Engineer: An aspartate on one of the target's helices sits against the antibody's CDR-H2. The target is the P2X purinoreceptor 7 intracellular domain-containing protein from Rhipicephalus sanguineus.

Target sequence: MRWCTCDHCVPSSNAEENVCCREIDEVVAKGNDDCITTHVDFPSVCLNPAVLEAAYYAFDELGVPIEGEIHKKYRFVAYRLFTKWIWRRLGRHNRVVLPACTVERIRREFPSASYVGFRHPPLED

Starting Fv: VH: QVQLQQPGAELVKPGASVKLSCKASGYTFTDYTSHWVKQRPGRGLEWIGRINPEYGLVAYNEKFKSKATLQVDKPSSTAYMQLSSLTSEDSAVYYCARSERSYFGEPDYWGQGTTLTVSS VL: QAVVTQESALTTSPGETVTLTCRSSTGPVGKDYFANWVQEKPDHLFTGLIGGTSDRAPGVPARFSGSLIGDKAALTITGGQTEDEAIYFCALTGGRTYVFGGGTKLTVL

Analyst: That is Asp25, which forms a salt bridge with H:Arg50. H: and L: mark the binder's heavy and light chains, target residues have no prefix, and numbering is sequential along each chain. All structures and binding effects here are computed, with no experimental test.

Engineer: What happens with H:R101E plus L:G30K?

Analyst: H:Arg101 in CDR-H3 pairs with Glu26, and L:Gly30 in CDR-L1 shares a backbone hydrogen bond with Ala15. Predicted binding is reduced. No reliable pose emerges. Repulsion from Glu26 is plausible, but either mutation could be responsible.

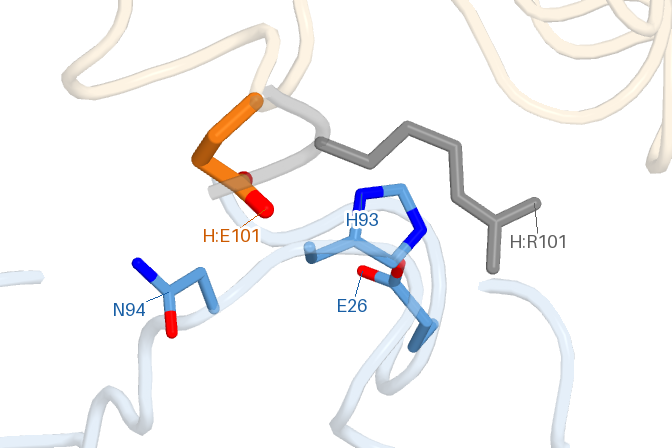
H:R101E beside Glu26, His93 and Asn94, with the old side chain gray, the new one orange and target residues blue. Throughout, dashed lines are the polar contacts of just the one model drawn; the text counts only contacts that most of the models share.

Engineer: And L:G95N, in CDR-L3?

Analyst: The glycine only grazes Trp3 and Glu23. Predicted binding is improved, so this candidate becomes the parent for further mutations. The asparagine rests against Trp3, probably supplying surface that glycine lacks, although H:Tyr103 loses its hydrogen bond to Glu23.

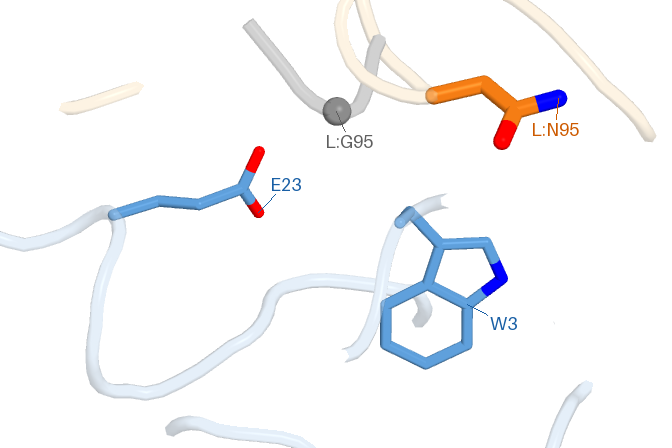
L:G95N beside Trp3 and Glu23.

Engineer: What about H:D31Y, H:G105W and L:T53H together?

Analyst: H:Asp31 in CDR-H1 brushes Gly91 and Asn94, H:Gly105 in CDR-H3 brushes Arg95, and L:Thr53 in CDR-L2 has no lasting contact. The predicted effect is strongly negative. The pose is uncertain, so crowding by the larger rings is only a guess.

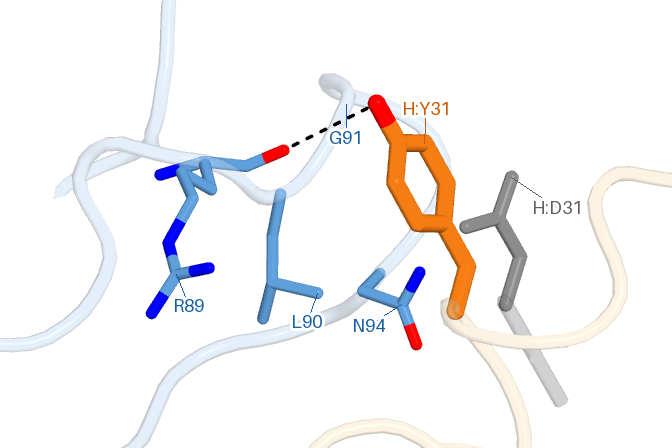
H:D31Y near Arg89, Gly91 and Asn94.

Engineer: How does L:R96L fare?

Analyst: In the parent, this CDR-L3 arginine lies against Trp3 and hydrogen-bonds to its backbone and to Thr5. Predicted binding is greatly reduced, with no dependable pose. Leucine's side chain cannot make those bonds, which probably matters in this parent.

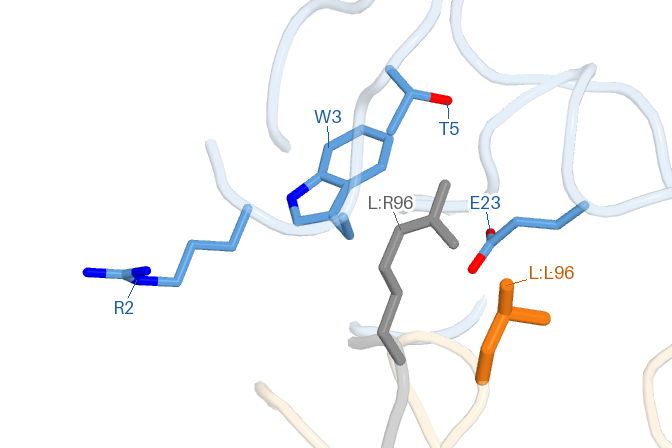
L:R96L near Trp3 and Thr5.

Engineer: Suppose H:Y32R, H:Y55S and L:F34L are combined?

Analyst: H:Tyr55 in CDR-H2 covers Asp25, Glu26 and Ala29. H:Tyr32 in CDR-H1 skims His93, and L:Phe34 in CDR-L1 skims Ala15. The candidate has a large negative predicted effect and no clear placement. Losing the ring over the helix may contribute, though no mutation is isolated.

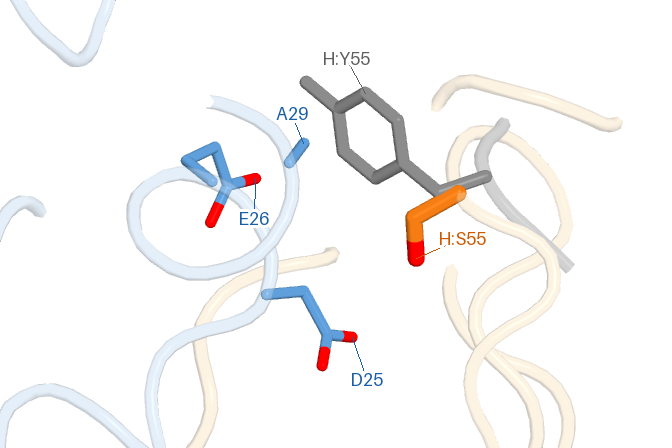
H:Y55S laid onto the parent's pose, with Asp25, Glu26 and Ala29.

Engineer: What do H:F104D and L:K31S do?

Analyst: H:Phe104 in CDR-H3 contacts Glu16, Arg95, Val97 and His120, and its backbone bonds to Arg95. L:Lys31 in CDR-L1 touches Ser13 and shares a backbone bond with Ala15. Predicted binding is sharply reduced. The new contacts are unresolved, but aspartate probably suits neither the nonpolar valine nor the acidic Glu16.

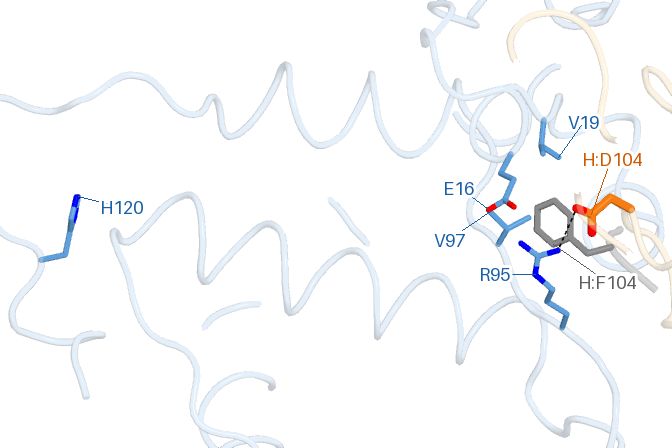
H:F104D among Glu16, Val19, Arg95, Val97 and His120.

Engineer: And L:R96N?

Analyst: This removes L:Arg96 from Trp3 and Thr5. The predicted effect is negative, and the pose remains unsettled. Asparagine can donate hydrogen bonds, but may be too short to replace arginine's.

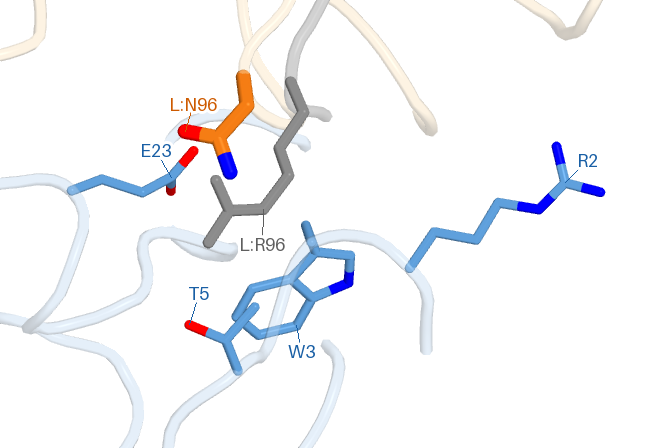
L:R96N near Trp3 and Thr5.

Engineer: What follows from H:Y103N, L:Y33R and L:F34Y?

Analyst: H:Tyr103 in CDR-H3 nestles against Val19, Glu23 and Val97, while both CDR-L1 rings scarcely reach Ala15. Predicted binding is much reduced, without a trustworthy pose. A small polar residue may cover the valines poorly, though the light-chain mutations could also contribute.

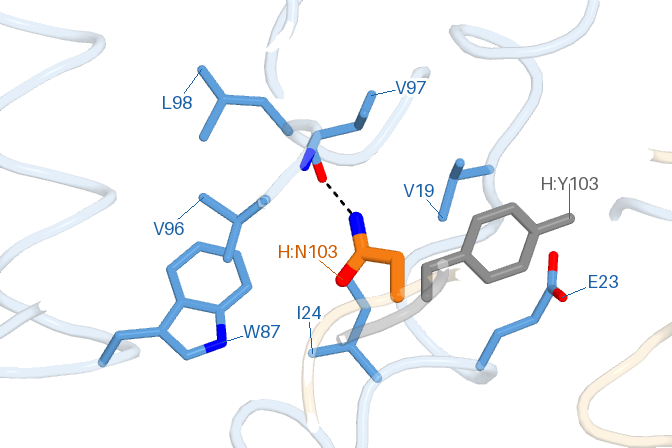
H:Y103N near Val19, Glu23 and Val97.

Engineer: How about H:R101L with H:Y103K?

Analyst: H:Arg101 pairs with Glu26 and bonds through its backbone to Asn94, and H:Tyr103 covers Val19, Glu23 and Val97. Here the predicted effect is strongly negative. No firm pose results. Both candidates lacking this tyrosine fare badly, suggesting that its ring matters, but neither changes it alone.

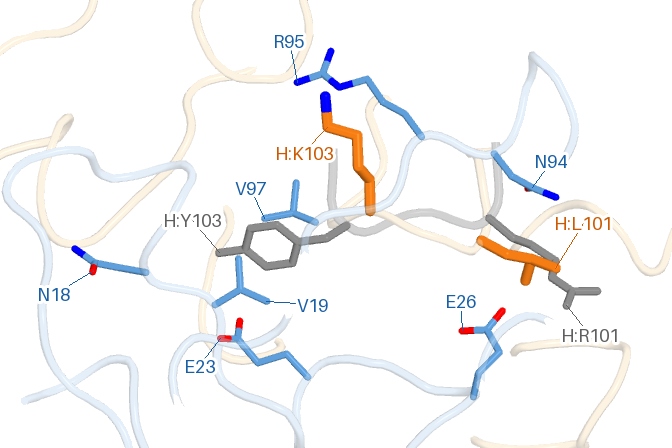
H:Y103K and H:R101L with Val19, Glu23, Glu26, Asn94 and Val97.

Engineer: What of H:D31I, L:G52S and L:R96L?

Analyst: H:Asp31 lightly touches Gly91 and Asn94, L:Gly52 in CDR-L2 grazes Glu16, and L:Arg96 holds Trp3 and Thr5. Predicted binding is reduced. With the placement uncertain, losing the arginine's bonds is a plausible but unproven cause.

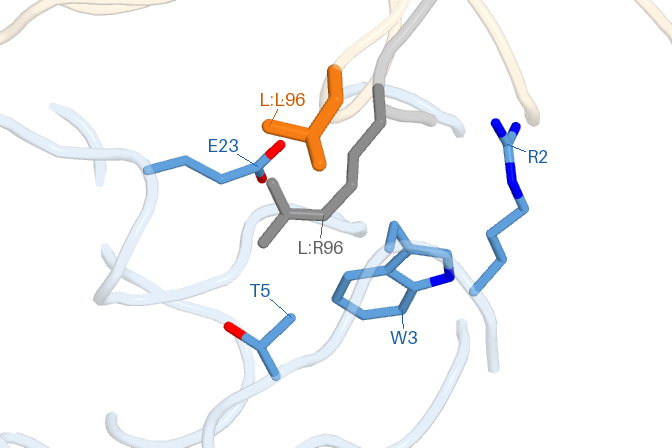
L:R96L laid onto the parent's pose, near Trp3 and Thr5.

Engineer: How does H:N52W fare?

Analyst: H:Asn52 in CDR-H2 sits against Asp25 and hydrogen-bonds to it. Predicted binding is greatly reduced, and no convincing pose appears. Tryptophan is probably too bulky for this close polar contact.

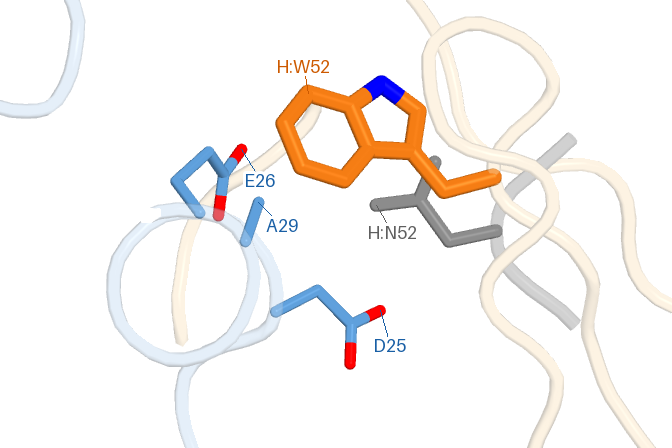
H:N52W beside Asp25, Glu26 and Ala29.

Engineer: And H:L57I, L:F34R and L:R96L?

Analyst: H:Leu57 in CDR-H2 lies against Asp25 and Val28, L:Phe34 skims Ala15, and L:Arg96 again holds Trp3 and Thr5. The predicted effect is positive, and all three mutations join L:G95N in the parent.

H:Ile57 keeps the leucine's contacts and adds Ala29, while L:Arg34 forms a salt bridge with Glu23. L:Leu96 hardly reaches Thr5, but L:Asn95 now bonds to the Trp3 backbone and contacts Glu23. L:Lys31 lets go of Ser13 and Ala15. Since L:R96L alone is predicted to be strongly unfavorable, the new charge pair and the asparagine's bond may compensate for it, though no single mutation can take the credit.

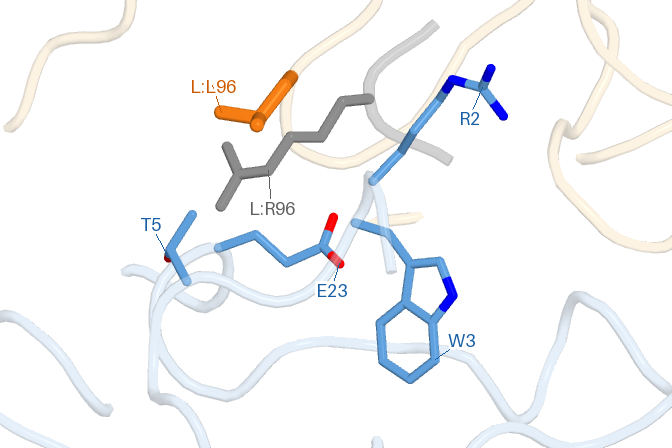
L:R96L with Arg2, Trp3, Thr5 and Glu23.

Engineer: What happens with H:R101G and L:T93Q?

Analyst: H:Arg101 still pairs with Glu26, and L:Thr93 in CDR-L3 has no persistent contact. Predicted binding is improved, and both mutations carry forward. Neither new residue steadily touches the target, but the pose shifts: H:Ser102 now rests on Asp25 and bonds to the backbones of Glu23 and Asp25. Glycine may free the loop in a way that glutamate and leucine cannot, although the glutamine could contribute too.

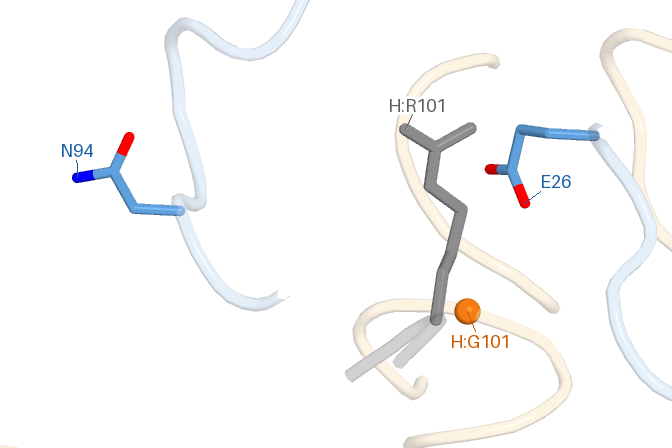
H:R101G near Glu26 and Asn94.

Engineer: And H:T33I?

Analyst: This CDR-H1 threonine just brushes Asp25. Predicted binding is essentially unchanged, so the parent stays. Isoleucine's contact is equally faint. The salt bridge from L:Asp55 to Arg95 and the bond from L:Asn95's backbone to Glu23 disappear, and the contacts do not explain why that costs so little.

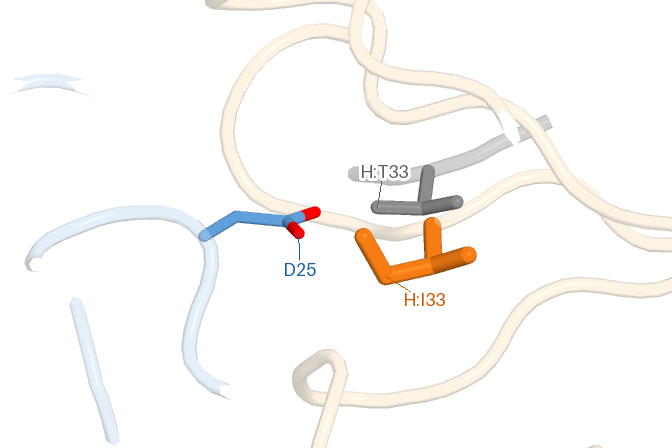
H:T33I beside Asp25.

Engineer: Which design is best overall?

Analyst: The one carrying H:L57I, H:R101G, L:F34R, L:T93Q, L:G95N and L:R96L. Its predicted binding is greatly improved over the start, with moderate confidence in the modeled interface.

Final sequence: VH: QVQLQQPGAELVKPGASVKLSCKASGYTFTDYTSHWVKQRPGRGLEWIGRINPEYGIVAYNEKFKSKATLQVDKPSSTAYMQLSSLTSEDSAVYYCARSEGSYFGEPDYWGQGTTLTVSS VL: QAVVTQESALTTSPGETVTLTCRSSTGPVGKDYRANWVQEKPDHLFTGLIGGTSDRAPGVPARFSGSLIGDKAALTITGGQTEDEAIYFCALQGNLTYVFGGGTKLTVL

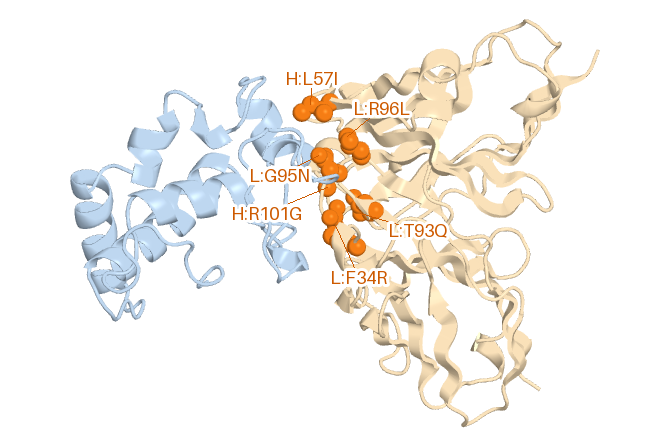
The final complex, with the target pale blue, the binder pale orange and side chains that differ from the start as orange spheres.

Engineer: What does this target want from a binder?

Analyst: The predictions favor complementary charges: H:Arg50 at Asp25, L:Arg34 at Glu23, H:Asp31 and H:Glu54 at Arg89, and H:Glu100, H:Glu106 and L:Asp55 around Arg95. They favor aromatic H:Tyr103 and H:Phe104 around Val97, with H:Tyr55 and H:Ile57 along the helix. Small polar side chains supply hydrogen bonds: H:Asn52 and H:Ser102 at Asp25, and L:Asn95 at Trp3 and Thr5. Flexibility at H:Gly101 may help.

They disfavor bulk in place of H:Asn52 and removing L:Arg96 without compensating contacts. Polar or charged replacements for those aromatic residues also look unfavorable, though that evidence comes only from combined mutations.